# Shaping an antibody against a single-stranded DNA-binding protein

The target is a single-stranded DNA-binding protein from Selenomonas. Its site comprises a helix, the loop that follows it and neighbouring strands.

Target sequence: MSINNCTISGRLTKDVECRMTQSGKSVAAFTLACDRRKRKDAPPDAPTADFINCVAWDKLAQTIGNYCGKGKEIAIEAHLQSRSYEDKHGVKRYVTEAVLERMEFCGKKDDGGAPGGNGYENNDPRFATPVPDEEIPF

Starting antibody Fv: VH: QVQLQQPGAELVKPGASVKLSCKASGYTFTDYPIHWVKQRPGRGLEWIGRIYTDNGSAKYNEKFKSKATLTVDKPSSTAYMQLSSLTSEDSAVYYCARFVGPEIIALGYWGQGTTVTVSS VL: QAVVTQESALTTSPGETVTLTCRSSTGAVADGYYANWVQEKPDHLFTGLIGGTSDRVPGVPARFSGSLIGNKAALTITGAQTEDEAIYFCALYYNNLEVFGGGTKLTVL

Backbone model:
């Protein structure tokens, strides 16, 4: 059995909806925006964040759907999982997703303040991944 | 201690609007959504909706979508529900509530409720 | 939409085990449906008991337990006490919505 772990924190790019699969399992798919450290020699157009596709199942999906909206900062422990799907043009695509095992909220120091490092977000459809319709055991 | 403070009563006229308050204390207001629940005698509880207190995004029971509007004021740690076009069917006790925490998805903290009486 | 149904009333005695049930009009309550149970005592005193179908809220007596039984969510009180006389509501989570039942009035004689 290989080592497969990731621990990340980031902010939700949109409100999350918890869905039911055909088998009655709860699932939530979402994207975390993970800010990069700004380097002094970085080009002006360098990316400022990484967008990580995430999937939560069962109780975690319900927790995220109930507690977490756009802009919420969370920390997760996950394992990475690769899968394929066909896009709307019939092209086979591969995606790597962080499948949540644990999550915790990250507190904000200044709750009433302006959006700090999160004033920019990318809701480009290219980052929207189809919701999985079955949980793959691991 | 987590507390959700609501006024005890509101007397309002048919056709008017009322704005109900729920002042939170004892926790970081923006960490937890606020839920709103209606209770009429013999009718049980009805979930009206919930609002994310950090971004102001609300989700409603379809039955209440044209009746209720949920808002928050972060500086005062206060959630609001406005009820519009009041009729006698809106006479009820209205509660705000919060989940216990992310590990237990249970409405464990409740306000004492505001009794709204719609009277001509 | 979905209607959540509970017994309207149940009667038990101190020391007895009683089970309250909660069913959905849309079918069986499955593992993906998470039930909440709340207790209402006089003067609108609400206490959350169970969330996530079986997770007891801290401070709630161990005699309260939640489970799935057959096609229903269930709240079991093992060794009922006279102070357990109350109205018990369940709520089921459907498609990011909460749906409450009508409540069960429990009488402890």

Antibody residues are marked VH or VL, and numbering is sequential along each chain. All structures and outcomes here are computed, and it would take experiments to confirm them. Each design is compared with the baseline, the best design so far.

## The target helix and the loops around it

How does phenylalanine in place of VH Ile105 affect complex formation? It is predicted to leave it about the same, so isoleucine stays. In CDR-H3, isoleucine rests against Gln62 and Thr63 of the target helix. The ring also reaches target Lys59 and Tyr67, but the wider contact brings no evident benefit.

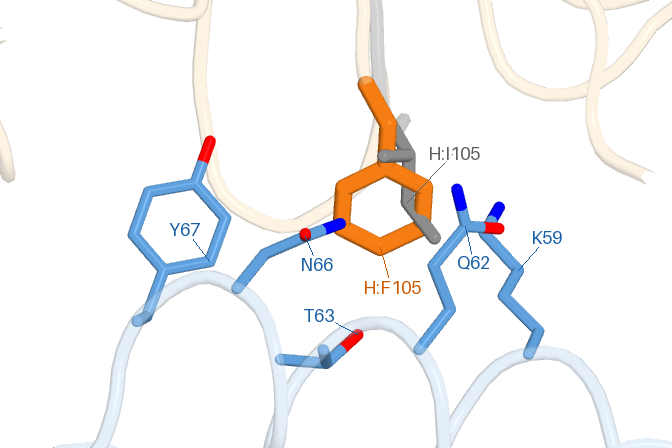
Phenylalanine in place of VH Ile105 near target Gln62, Thr63 and Tyr67, with the old side chain gray, the new one orange and target residues blue. The close-ups each come from a single predicted structure, whose polar contacts are dashed; the discussion ignores those that don't recur across predictions.

Suppose we put tryptophan in place of VH Tyr32 and arginine in place of VL Gly32. Is that an upgrade? No, it is a large predicted downgrade. The CDR-H1 tyrosine lies against target Tyr67, while the CDR-L1 glycine's backbone hydrogen-bonds to target Gly24, Ser26 and Gln62. The variant cannot be placed reliably, and either larger residue might crowd the interface.

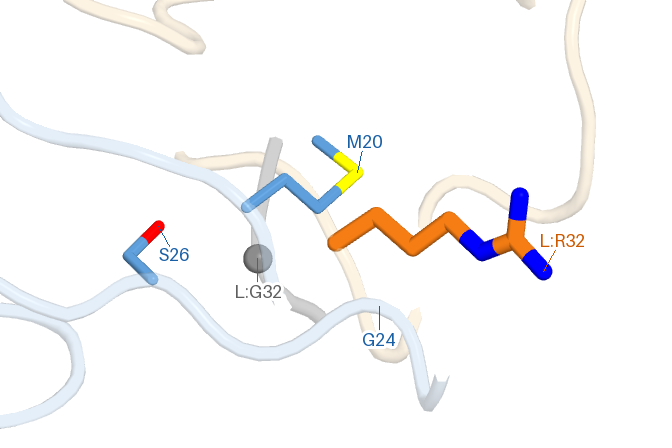
Arginine in place of VL Gly32, near target Met20, Gly24 and Ser26.

Which way does binding move with methionine in place of VH Tyr52, arginine in place of VH Phe99 and phenylalanine in place of VL Asn96? Sharply downward, by prediction. Both original rings touch target Tyr67, and the CDR-L3 asparagine hydrogen-bonds to the backbone of target Cys18. No dependable model of the complex emerges, and the replacements' effects cannot be separated.

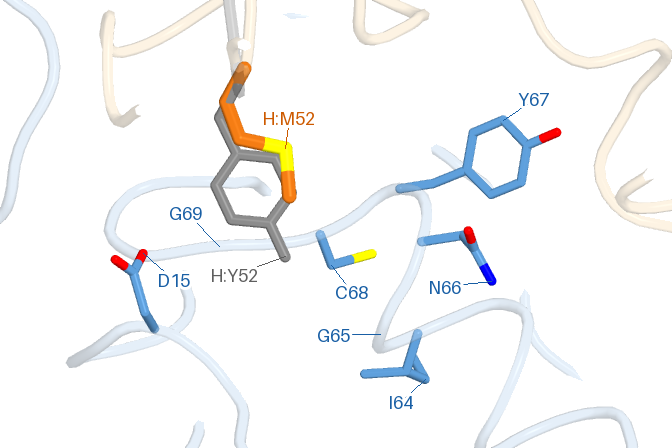
Methionine in place of VH Tyr52, near target Asp15, Tyr67 and Gly69.

Where does a design stand with isoleucine in place of VH Pro33, asparagine in place of VH Asp54 and phenylalanine in place of VL Asn95? Far behind the baseline in predicted binding. The proline sits against target Tyr67, whereas the aspartate only grazes target Lys72, and VL Asn95 brushes target Cys18 and Met20. The variant's placement is uncertain, leaving the cause open.

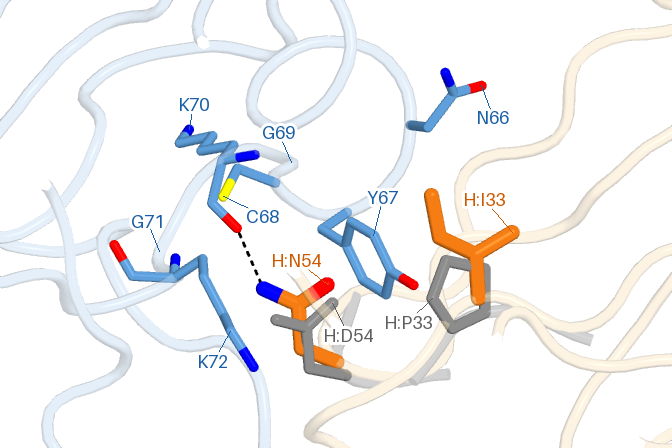
Isoleucine in place of VH Pro33 and asparagine in place of VH Asp54, near target Tyr67 and Lys72.

What does phenylalanine in place of VH Ser57 do to complex formation? Formation is predicted to be strongly disfavoured. This CDR-H2 serine hydrogen-bonds to target Asp15. The new geometry is unclear, but a bulky ring cannot supply that bond and probably makes a poor neighbour for a carboxylate.

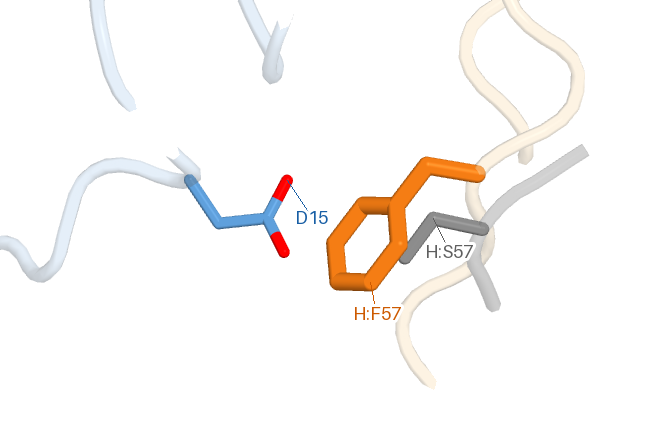
Phenylalanine in place of VH Ser57, beside target Asp15.

Would proline in place of VL Gly32, leucine in place of VL Tyr34 and tyrosine in place of VL Asp55 be an upgrade? No, a steep downgrade is predicted. In the baseline, VL Tyr34 lies along target Asp58, Lys59 and Gln62, and the CDR-L2 aspartate forms a salt bridge with that lysine. Losing the charge pair or disturbing the glycine's backbone bonds could be responsible, though there is no trustworthy pose to tell us.

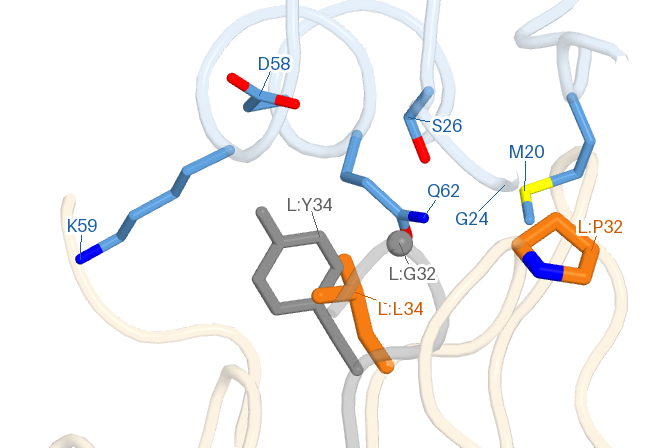
Proline in place of VL Gly32 and leucine in place of VL Tyr34, laid onto the earlier pose near target Gly24, Lys59 and Gln62.

## Around target Asn66 and Tyr67

In which direction does binding shift with phenylalanine in place of VH Tyr52 and leucine in place of VL Tyr93? Predicted binding rises greatly, and both replacements enter the baseline. Phenylalanine gives up hydrogen bonds to the backbone of target Gly65 and Cys68, keeps the packing around Tyr67 and adds target Asn66. In CDR-L3, leucine only skims target Gln62 and Asn66, where tyrosine sat closely, and VL Asn96 gains contact with target Gly65. Trimming these side chains may let the loops settle better, but neither can be credited alone.

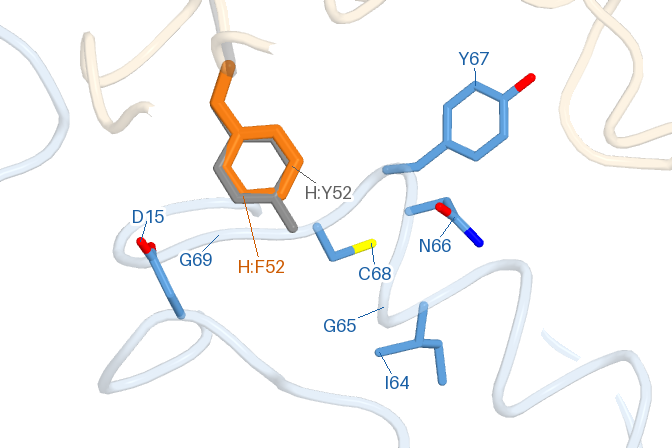
Phenylalanine in place of VH Tyr52, near target Gly65, Asn66, Tyr67 and Cys68.

Where does leucine in place of VH Phe99 leave the design? Behind the baseline in predicted binding, so it is not adopted. The CDR-H3 ring covers target Asn66 and Tyr67, while leucine reaches only Tyr67. That reduced coverage may matter in these surroundings.

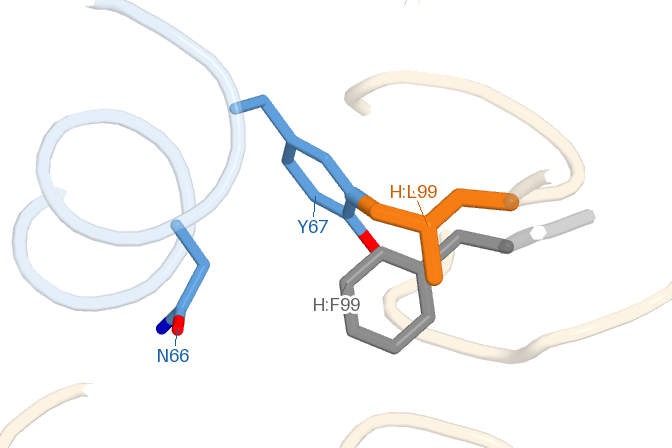
Leucine in place of VH Phe99, beside target Asn66 and Tyr67.

How does complex formation respond to tyrosine in place of VH Phe52, leucine in place of VL Tyr33 and proline in place of VL Asp55? It is predicted to be heavily disfavoured. Tyrosine recovers its bonds to the target backbone but loses target Asn66, leucine still meets target Met20, and proline removes the salt bridge to target Lys59. The restored hydrogen bonds apparently cannot offset the other changes.

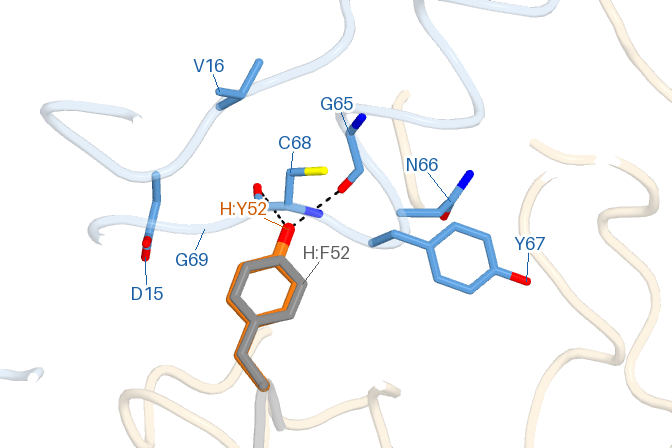
Tyrosine in place of VH Phe52, near target Gly65, Tyr67 and Cys68.

Suppose we combine leucine in place of VH Phe99, histidine in place of VL Tyr33 and tryptophan in place of VL Glu98. Is that an upgrade? Yes, a predicted upgrade, and all three are carried forward. Leucine here touches both target Asn66 and Tyr67, histidine keeps target Met20, and tryptophan brushes Asn66 where glutamate had no steady contact.

Elsewhere, VL Ala30 meets target Gly24, and VH Glu103 gains a backbone hydrogen bond to target Lys59 as VL Tyr34 loses its bond to that residue. The links from VH Asp31 to target Lys72 and VH Lys59 to target Glu17 also disappear. Since leucine alone fares worse, the gain probably depends on one or both VL replacements.

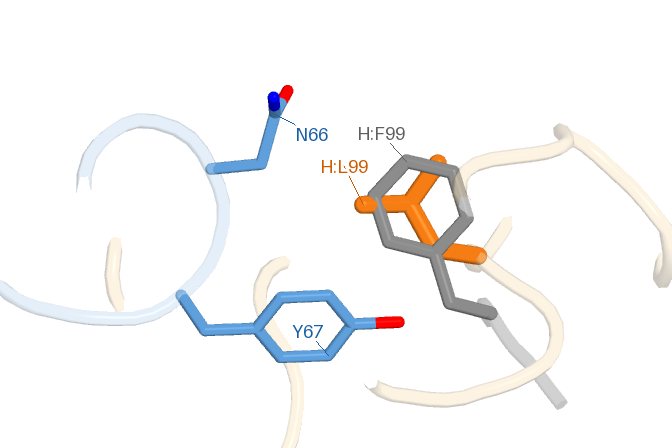
Leucine in place of VH Phe99, with target Asn66 and Tyr67.

## CDR-H2 and the loop after the helix

Which way does binding go with histidine in place of both VH Phe52 and VH Asn55? Steeply downward, according to the prediction. Phenylalanine spans target Asp15 and Asn66 through Gly69, but its replacement touches only Gly69. VH His55 keeps a hydrogen bond to target Asp15 while losing the one to the backbone of target Lys70. The shrunken packing is a plausible cause.

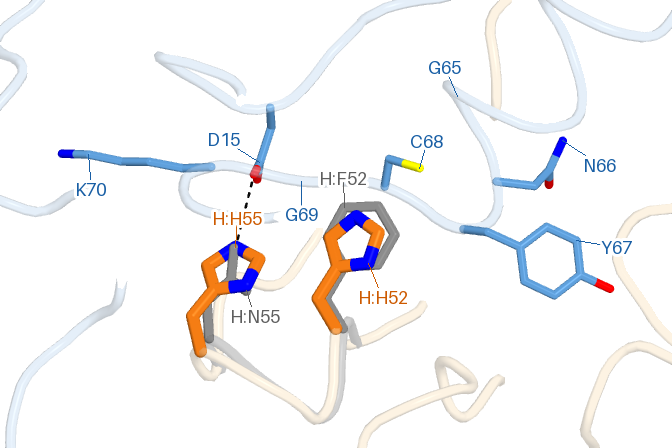
Histidines in place of VH Phe52 and VH Asn55, near target Asp15, Gly69 and Lys70.

Where does a design with arginine in place of VH Phe52 and tyrosine in place of VL His33 stand? Far behind the baseline in modelled binding. Arginine retains only target Cys68 and Gly69. Tyrosine still meets target Met20, and neighbouring VL Tyr34 gains bonds to the target backbone, so suspicion falls on the flexible, charged arginine.

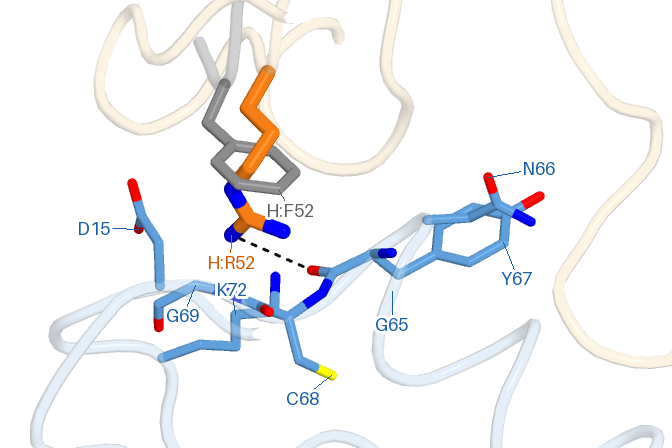
Arginine in place of VH Phe52, near target Tyr67, Cys68 and Gly69.

What happens to complex formation with glycine in place of VH Phe52 and arginine in place of VH Ser57? It is predicted to be much less favourable, and the baseline stands. No reliable pose is found. Glycine removes the ring altogether, and arginine, although complementary in charge to target Asp15, may be too long for the serine's position.

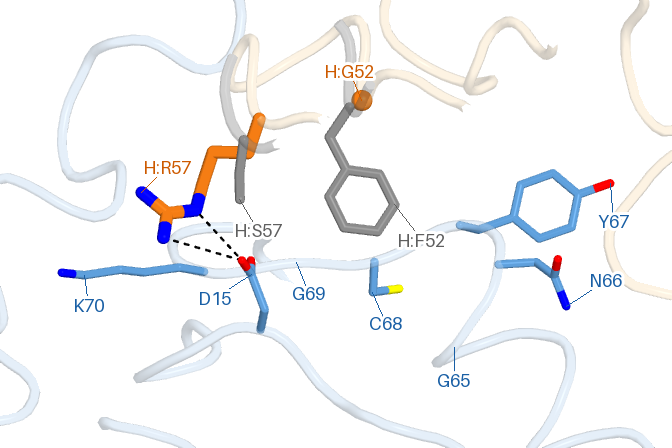
Glycine in place of VH Phe52 and arginine in place of VH Ser57, near target Asp15 and Tyr67.

## The tip of CDR-H3

Would lysine in place of VH Pro102 and phenylalanine in place of VL Tyr34 be an upgrade? No, a predicted downgrade, so neither is kept. Lysine adds a salt bridge to target Glu104, and phenylalanine extends from target Gln62 to Asp58 and Lys59. However, the proline's contact with target Tyr67 vanishes, as does that of VH Ile105, which may outweigh the gains.

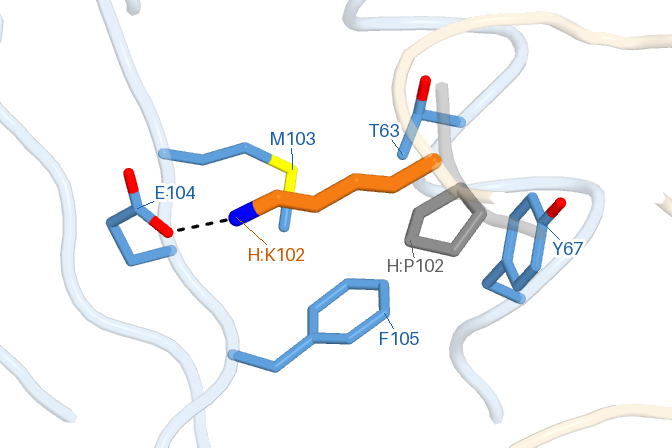
Lysine in place of VH Pro102, near target Tyr67, Glu104 and Phe105.

In which direction does serine in place of VH Gly101 move binding? Upward: predicted binding improves, and serine is kept. Either residue hydrogen-bonds through its backbone to target Tyr67, and VH Leu99 loses touch with target Asn66, so the contacts do not explain the gain. Serine is less flexible than glycine and might steady the loop.

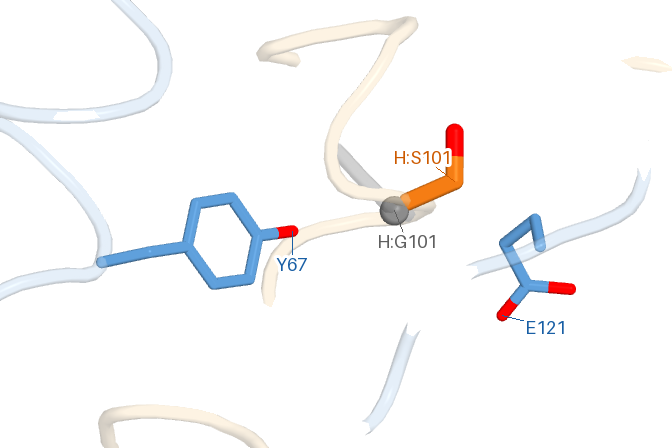
Serine in place of VH Gly101, with the old binder laid onto the new pose near target Tyr67 and Glu121.

## The whole interface

This last design is the best overall, far ahead of the start in predicted binding, and its interface is modelled with confidence. It carries VH Phe52, Leu99 and Ser101 with VL His33, Leu93 and Trp98.

Final sequence: VH: QVQLQQPGAELVKPGASVKLSCKASGYTFTDYPIHWVKQRPGRGLEWIGRIFTDNGSAKYNEKFKSKATLTVDKPSSTAYMQLSSLTSEDSAVYYCARLVSPEIIALGYWGQGTTVTVSS VL: QAVVTQESALTTSPGETVTLTCRSSTGAVADGHYANWVQEKPDHLFTGLIGGTSDRVPGVPARFSGSLIGNKAALTITGAQTEDEAIYFCALLYNNLWVFGGGTKLTVL

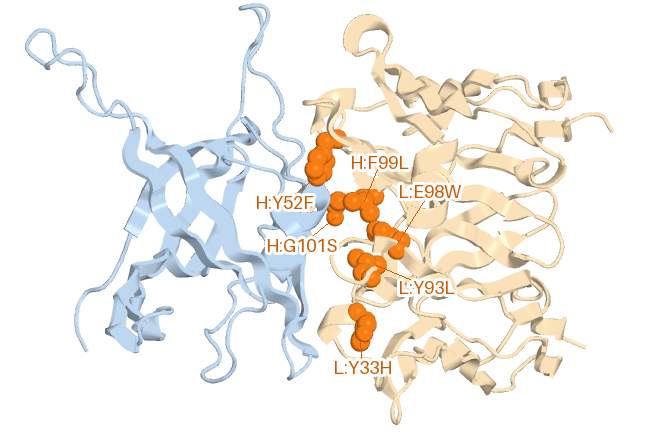
The final complex, with the target pale blue, the binder pale orange and side chains that differ from the start as orange spheres.

The predictions favour a largely nonpolar enclosure for target Tyr67, built from VH Tyr32, Pro33, Phe52, Leu99, Pro102 and Ile105, with serine preferred to glycine at VH 101. Phenylalanine appears best suited to VH 52, although that position never changes alone and its gain comes alongside VL Leu93. Leucine at VH 99 is favoured only in company with VL His33 and Trp98.

Around this core, the favoured designs keep compact partners: VH Ser57 for target Asp15, VL Asp55 for target Lys59, and VH Asn55, VL Gly32 and VL Asn96 for the target backbone. The predictions argue against bulk at VH 57 and, less directly, against replacing VL Gly32, removing the charge at VL 55, or trading packing on target Tyr67 for new polar contacts.